# Shaping a nanobody against DsrE

The starting design is a nanobody that sits against a largely helical face of the archaeal sulfur reduction protein DsrE. Nothing here is measured in a laboratory: the structures are computed, and so is the score that decides each outcome.

Target sequence: MKGKEEYIAVVAKDVESQFEALRVALGAVLEEHKSDLYILNHELDFDYMKKICDDCPEEFEDNLEFLTDMRGHLYSNVKENEKYNFTTLSMDEIMKKLKEYNVVIPY

Starting nanobody: QVQLQESGGGLVQPGGSLRLSCAASGDIDSILLMGWYRQSPGKQRELVATIDSGDSTRHVYSVKGRFTISRENAKNAWYLQMNSLKPEDTGVYYCHALDSGFRHSWGQGTQVTVSS

The two are predicted to dock like this:
């Protein structure tokens, strides 16, 4: 993959998927791709993350910041996610943006 | 886990140079990416430069051409060579590592002050 940059969107449709979606988005930026994360139809749920492990919520937030440091973008159709620096888009706007990526990975 | 320790900060006049060093210990083989961040008082910490395991580097625009990130594998050390320093480069510089578990490790920081 070195030498050709892909535009990748990774989509989490529920709380159970948000961890793996973020990890895949991070993996893509480490492979020198542009990778955006979409959180659809749910608010990020740190209580759920605490049930999986005690440190997951803080590690998750650090990885969200790191994704944007590596020029990834954070999009959601749920306004409450703006507190984690997500850009809120309507579902119509999201569907239009998703057509612009080389690869869309749904979770 | 990886432990990081920075050194090489100090007071320097505008136009001067410094080389920051970051020594790593612990699970060094797990490191996917090393980076330098900086933080000015009252501001958020910002990325300055990164280097991956294949020696591919990235530098933010404000330091491009003046700062160079590098590494020395034999010493498990990473460096930030800072040339043509400006007062706006003043801040605490942090070494950062991202490991294969997507865990973040930070040093305690080293102060860089650019002032006459």
């Amino acid at each position: 993959m070195k030498g050709k940059e892909e535009y990748i969107a990774v989509v989490a449709k529920d709380v159970e998927s948000q961890f793996e979606a973020l990890r895949v988005a991070l993996g893509a930026v480490l492979e020198e791709h542009k990778s955006d994360l979409y959180i659809l139809n749910h608010e990020l749920d740190f209580d759920y993350m605490k049930k999986i492990c005690d440190d997951c919520p803080e590690e998750f937030e650090d990885n969200l910041e790191f994704l944007t440091d590596m020029r990834g973008h954070l999009y959601s159709n749920v306004k409450e996610n703006e507190k984690y620096n997500f850009t809120t888009l309507s579902m119509d706007e999201i569907m239009k943006k998703l057509k612009e990526y080389n690869v869309v990975i749904p979770y | 886990q990886v432990q990081l320790q920075e050194s090489g900060g100090g007071l320097v006049q505008p136009g001067g140079s410094l080389r920051l060093s970051c020594a790593a210990s612990g699970d060094i083989d797990s490191i996917l990416l090393m980076g330098w961040y900086r933080q000015s008082p009252g501001k958020q910490r910002e990325l300055v430069a990164t280097i991956d395991s294949g020696d591919s580097t990235r530098h933010v625009y404000s330091v491009k051409g003046r700062f160079t990130i590098s590494r020395e594998n034999a010493k498990n050390a990473w460096y930030l060579q800072m040339n043509s320093l400006k007062p706006e480069d003043t801040g605490v510089y942090y070494c950062h590592a991202l490991d294969s578990g997507f865990r973040h490790s930070w040093g305690q920081g080293t102060q860089v002050t650019v002032s006459s």

Residues are numbered sequentially along each chain, not by an antibody scheme. At the center of the interface, the binder's Leu32 and Leu33 in CDR1 and His96 and Leu98 in CDR3 cover a hydrophobic patch formed by target Leu30, Phe66 and Met70. Further along CDR3, Phe102 lies against target Arg23, Leu26 and Leu30, while its backbone and His104 both hydrogen-bond to target Asn63.

The binder's framework meets target Asp69 through Tyr37 and Leu47. In CDR2, Ser56 hydrogen-bonds to target Glu32, and Asp52 holds a negative charge near that same glutamate. Each step alters the current lead, the best binder so far.

## The edge of CDR2 and the hydrophobic center

Step 1 changes Arg58 to Val, and the design ranks worse. The arginine only grazes target Val29, Glu32 and Met70. Valine makes no lasting contact, and binder Leu32 also loses its packing against target Leu30. A short, branched hydrocarbon may be a poor match for this partly charged edge, so Arg58 stays.

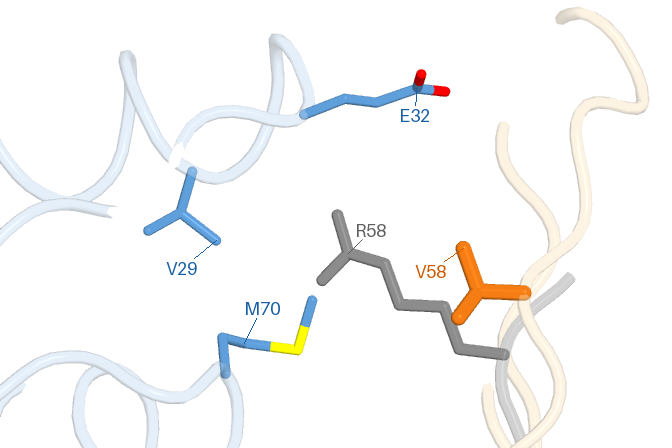
Arg58 to Val near target Val29, Glu32 and Met70, with the old side chain gray, the new one orange and target residues blue. Each close-up shows one of several predicted models, with close polar atoms joined by dashes; the discussion ignores those that don't recur across predictions.

Step 2 combines Leu33 to Lys with Phe102 to Asn, and the result is far inferior by the score. Both original side chains cover hydrophobic surface. Without them the nanobody docks differently, with Lys33 forming salt bridges to target Glu65 and Asp69, and Asn102 hydrogen-bonding to target Arg71. The new polar contacts apparently cannot make up for the lost packing, and the starting design remains the current lead.

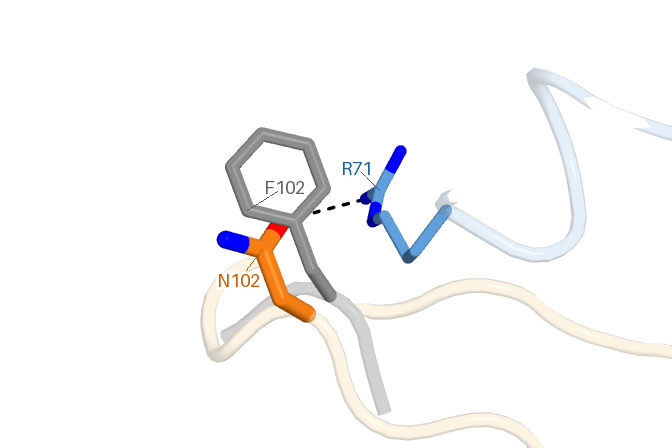
Phe102 to Asn beside target Arg71, with the old binder laid onto the new pose.

In step 3, Asp29 to Leu together with Leu98 to Phe is predicted to boost binding. Binder position 29 has no persistent contact before or after. Phe98 rests on target Leu30 and Phe66 as the leucine does, and its broader ring plausibly covers them more fully. The gain belongs to the pair, however, since neither replacement is tried alone. Both enter the current lead.

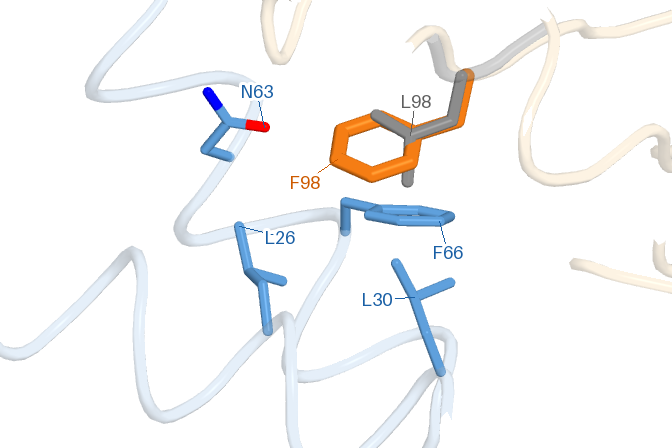
Leu98 to Phe among target Leu26, Leu30, Asn63 and Phe66.

Step 4, Leu33 to Phe, ranks far worse and is dropped. Either side chain touches target Leu30, Phe66 and Met70, so the contacts do not explain the loss. One possibility is that the rigid ring fits awkwardly into a space that suits leucine.

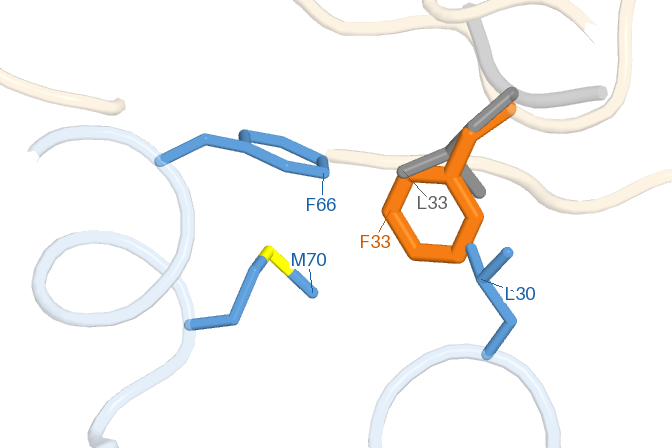
Leu33 to Phe against target Leu30, Phe66 and Met70.

## Polar contacts at target Asn63 and Glu32

His104 to Phe, in step 5, is predicted to diminish binding sharply. In the current lead, the histidine lies against target Asp62 and Phe66, hydrogen-bonds to Asn63 and has a backbone hydrogen bond with Glu59. With phenylalanine, the binder cannot be placed reliably. The new ring lacks histidine's nitrogens, which suggests that hydrogen bonding matters here. His104 is kept.

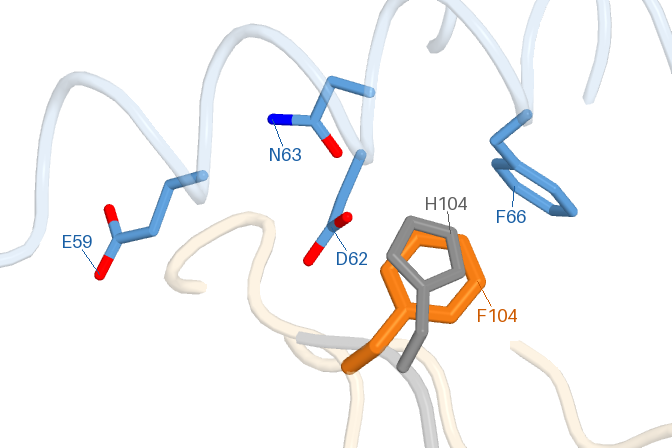
His104 to Phe with target Glu59, Asp62, Asn63 and Phe66.

Step 6 takes Ser56 to Gly and leaves the ranking about level. Removing the side chain removes the hydrogen bond to target Glu32, and nothing takes its place. That bond seems to be worth little, as is common where water can supply another. The current lead retains serine.

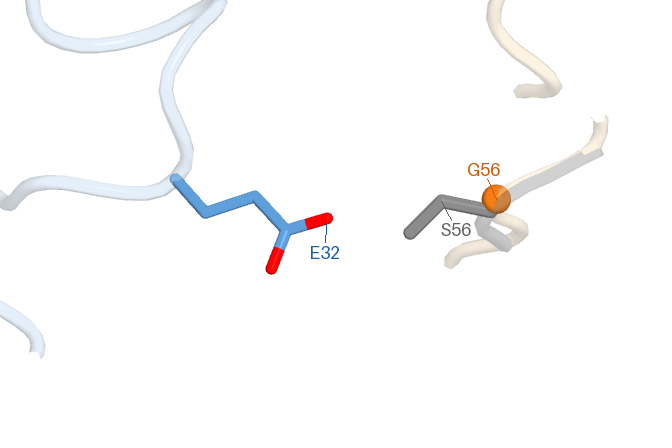
Ser56 to Gly beside target Glu32.

## CDR3 against the helices

With Phe102 to Tyr in step 7, the score is essentially unchanged. Tyrosine preserves the packing against target Arg23 and Leu26 and the backbone hydrogen bond to Asn63, and adds a hydrogen bond to the backbone of Arg23. The shared aromatic ring appears to do the work, with the hydroxyl merely tolerated. Phe102 stays.

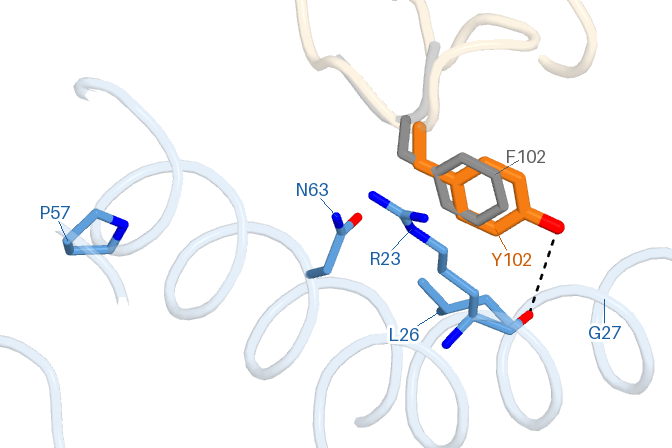
Phe102 to Tyr among target Arg23, Leu26, Gly27, Pro57 and Asn63.

Step 8 pairs Gly101 to Ile with Phe102 to Val, and ranks far worse. In the current lead, Gly101 just brushes target Pro57 while Phe102 covers target Arg23 and Leu26. The variant has no dependable placement from which to read contacts. Two beta-branched residues could restrict the loop's shape, and valine has less reach than the ring, but these effects cannot be separated. Neither replacement is kept.

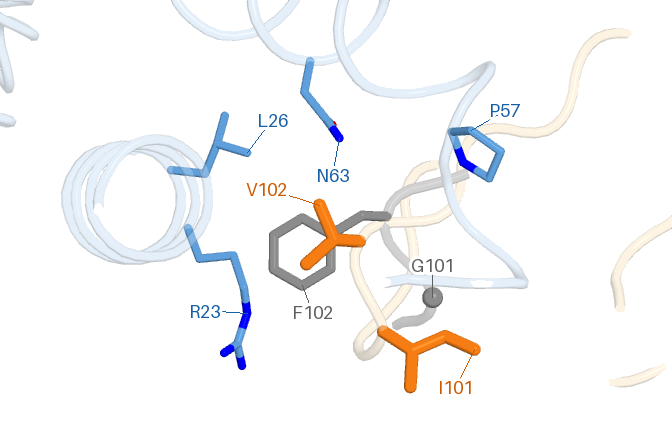
Gly101 to Ile and Phe102 to Val near target Arg23, Leu26, Pro57 and Asn63.

Step 9 makes Phe102 to Asn alone, which is far inferior by the score. Firm packing and the backbone hydrogen bond give way to glancing contact with target Arg23, Leu26, Glu59 and Asn63. Binder Leu33 also comes away from target Leu30. A small amide presumably cannot cover the nonpolar surface offered by a leucine and an arginine's long stem, and it is discarded.

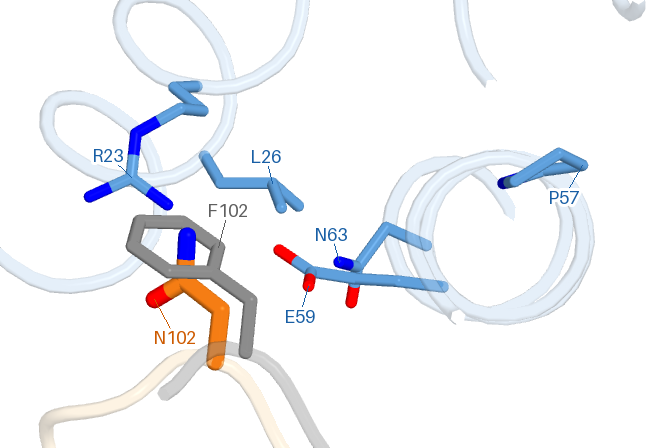
Phe102 to Asn with target Arg23, Leu26, Pro57, Glu59 and Asn63.

In step 10, His104 to Trp ranks far worse. Histidine's contacts around target Asn63 and Phe66 give way to an uncertain docking position. Tryptophan can donate a hydrogen bond, but from a larger ring with different geometry. Taken with step 5, this suggests that the site favors a ring that is both compact and polar, and histidine remains.

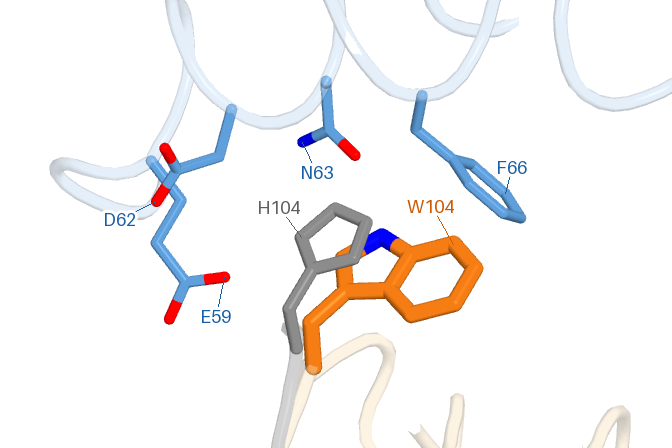
His104 to Trp near target Glu59, Asp62, Asn63 and Phe66, with the variant laid onto the earlier design's pose.

Step 11 joins Phe98 to Ile with Arg103 to Asn and is predicted to diminish binding greatly. Ile98 still reaches target Phe66 but loses Leu30, which binder Phe102 now touches. Where Arg103 lies against target Glu59, Asn103 only skims Glu59 and Pro57. Both smaller side chains give up contact, so either could contribute, and the pair is set aside.

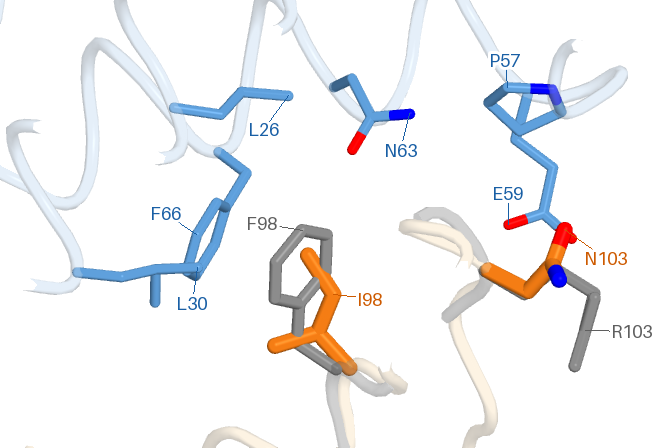
Phe98 to Ile and Arg103 to Asn with target Leu26, Leu30, Pro57, Glu59, Asn63 and Phe66.

## Binder positions 58 and 102

Arg58 to Lys, in step 12, makes little difference to the ranking. In the current lead, Arg58 sits near the like charge of target Arg71. Lysine lightly touches target Val29 and Glu32, and binder Arg103 gains a salt bridge to target Glu59. Position 58 is still positive and has no firm partner, which may explain the tie. The replacement is not adopted.

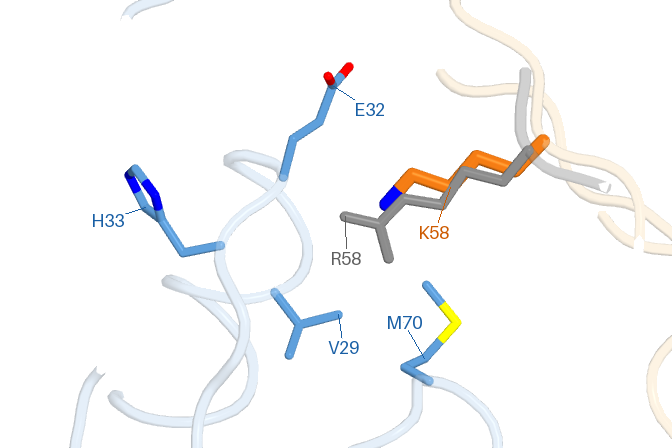
Arg58 to Lys near target Val29, Glu32, His33 and Met70.

Step 13 combines Arg58 to Lys with Phe102 to Asp, and the design ranks far worse. The nanobody takes a different pose, with Lys58 against target Glu65 and Phe66, and Asp102 forming salt bridges to target Lys34 and Arg71. Since the lysine alone is neutral in effect, the aspartate is the likely cause. New salt bridges need not mean a better design, and the current lead stands.

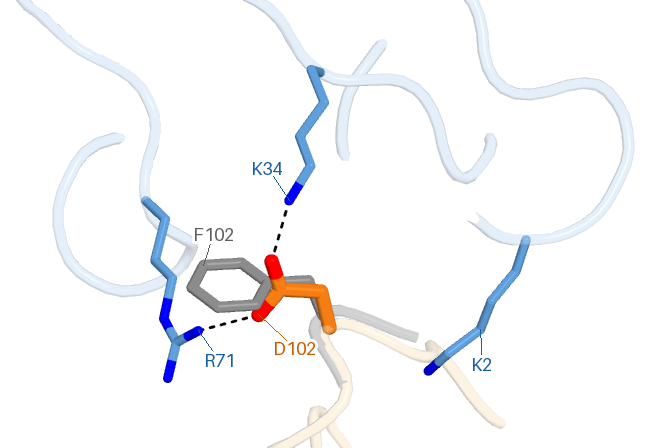
Phe102 to Asp with target Lys2, Lys34 and Arg71, the old binder laid onto the new pose.

Step 14, Arg58 to Asp, is superior by the score. Reversing the charge turns a like-charge encounter with target Arg71 into a salt bridge, although binder Leu33 loses contact with target Leu30. Charge complementarity is the likely reason, since neither uncharged valine nor positive lysine brings a gain here. Asp58 joins the current lead.

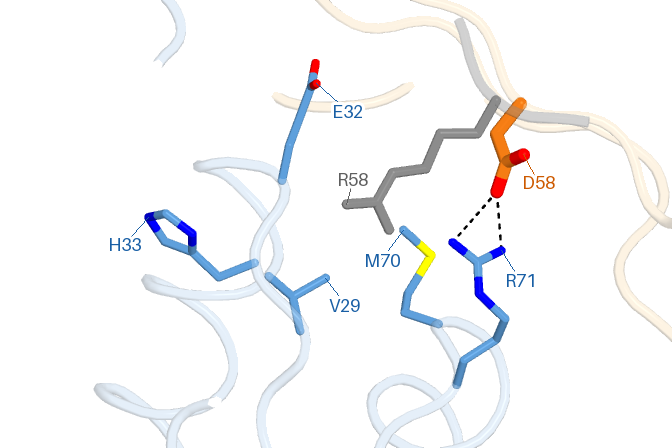
Arg58 to Asp among target Val29, Glu32, His33, Met70 and Arg71.

In step 15, Phe102 to Asp is predicted to diminish binding severely. Aspartate makes only faint contact with target Arg23 and Asn63, giving up Leu26 and the backbone hydrogen bond. Despite the nearby arginine, no salt bridge appears. As with asparagine, a short polar group seems unable to stand in for the ring, so Phe102 is retained.

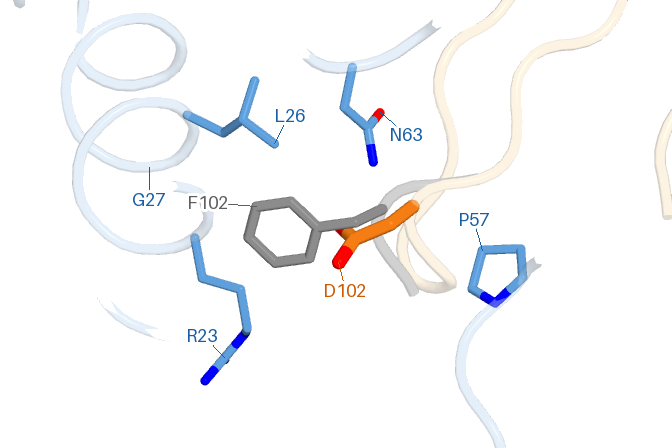
Phe102 to Asp near target Arg23, Leu26, Gly27, Pro57 and Asn63.

## CDR2 around target Glu32

Step 16 makes Asp52 to Glu along with Phe98 to Tyr, and ranks worse. Glu52 reaches a salt bridge with target Lys2 but still holds a negative charge against target Glu32. Tyr98 keeps the contacts with target Leu30 and Phe66.

The pose shifts as well. Binder Leu33 regains target Leu30 and binder Arg103 bonds to target Asp55, but the binder's Ser56, Asp58 and Phe102 lose target Glu32, Arg71 and Leu26, respectively. The losses may outweigh the gains, though neither replacement can be singled out, and both are dropped.

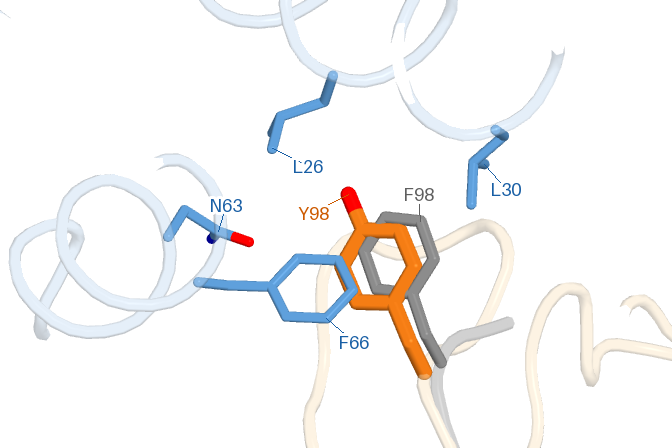
Phe98 to Tyr among target Leu26, Leu30, Asn63 and Phe66.

Asp52 to Tyr, in step 17, is predicted to boost binding. The negative charge beside target Glu32 gives way to a neutral ring that lies against Glu32 and Met70, probably relieving repulsion while adding packing. Elsewhere, binder Leu33 trades target Met70 for Leu30, binder Phe98 extends to target Leu26, and binder Arg103 forms a salt bridge with target Asp55. This design becomes the current lead.

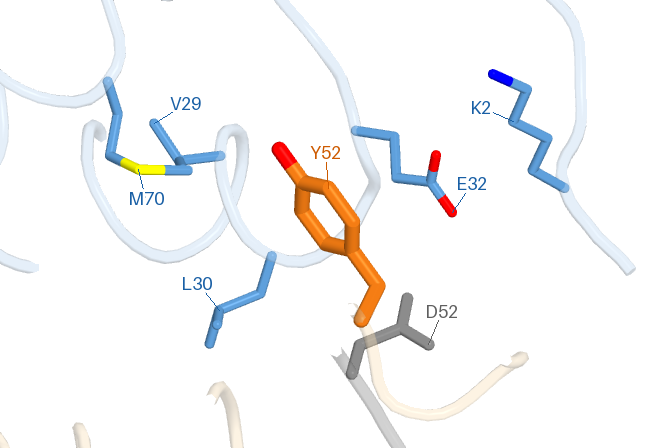
Asp52 to Tyr with target Lys2, Val29, Leu30, Glu32 and Met70.

Step 18 changes Ser56 to Ala, with no appreciable change in rank. The hydrogen bond to target Glu32 dwindles to a light touch. As with glycine, the hydroxyl appears dispensable, but removing it brings no advantage and serine stays.

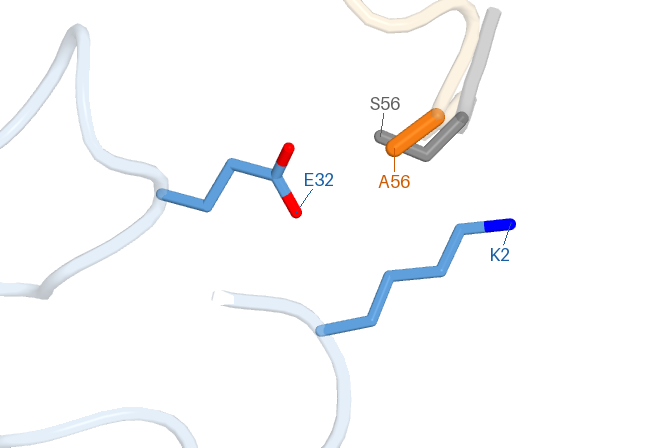
Ser56 to Ala near target Lys2 and Glu32.

## The whole interface

The best design overall is the one from step 17, carrying Asp29 to Leu, Asp52 to Tyr, Arg58 to Asp and Leu98 to Phe. It ranks far better than the start, and its interface is predicted with confidence.

Final nanobody: QVQLQESGGGLVQPGGSLRLSCAASGDILSILLMGWYRQSPGKQRELVATIYSGDSTDHVYSVKGRFTISRENAKNAWYLQMNSLKPEDTGVYYCHAFDSGFRHSWGQGTQVTVSS

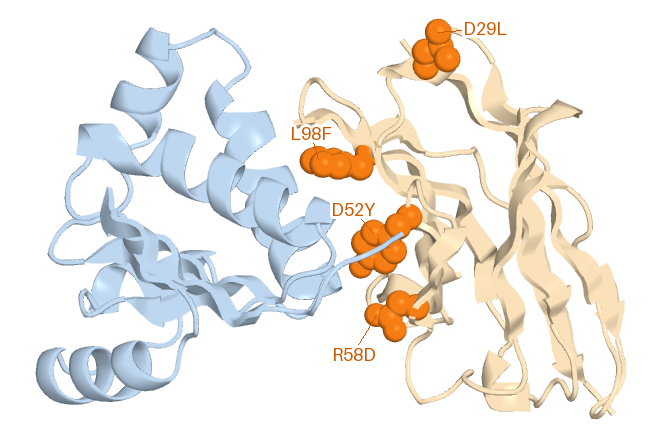
The final complex, with the target pale blue, the binder pale orange and side chains that differ from the start as orange spheres.

The predictions favor a binder that covers target Leu26, Leu30 and Phe66 with well-fitted hydrophobic side chains: leucine at 33 and phenylalanine at 98, the latter supported only in company with Leu29. In CDR3 they also favor an aromatic ring at 102, either phenylalanine or tyrosine, against target Arg23 and Leu26, and histidine at 104 to pair with target Asn63.

Around this center, they favor aspartate at 58 facing target Arg71 and a neutral aromatic at 52 over target Glu32 and Met70. Binder position 56 accepts serine, alanine or glycine. Binder Arg103 pairs with target Asp55 and Glu59, and binder Tyr37 and Leu47 meet target Asp69, though their separate contributions are untested.

The choices to avoid, by these predictions, are small polar or acidic residues at 102, phenylalanine at 33, larger rings at 104, valine at 58, and like charges facing target Glu32 or Arg71.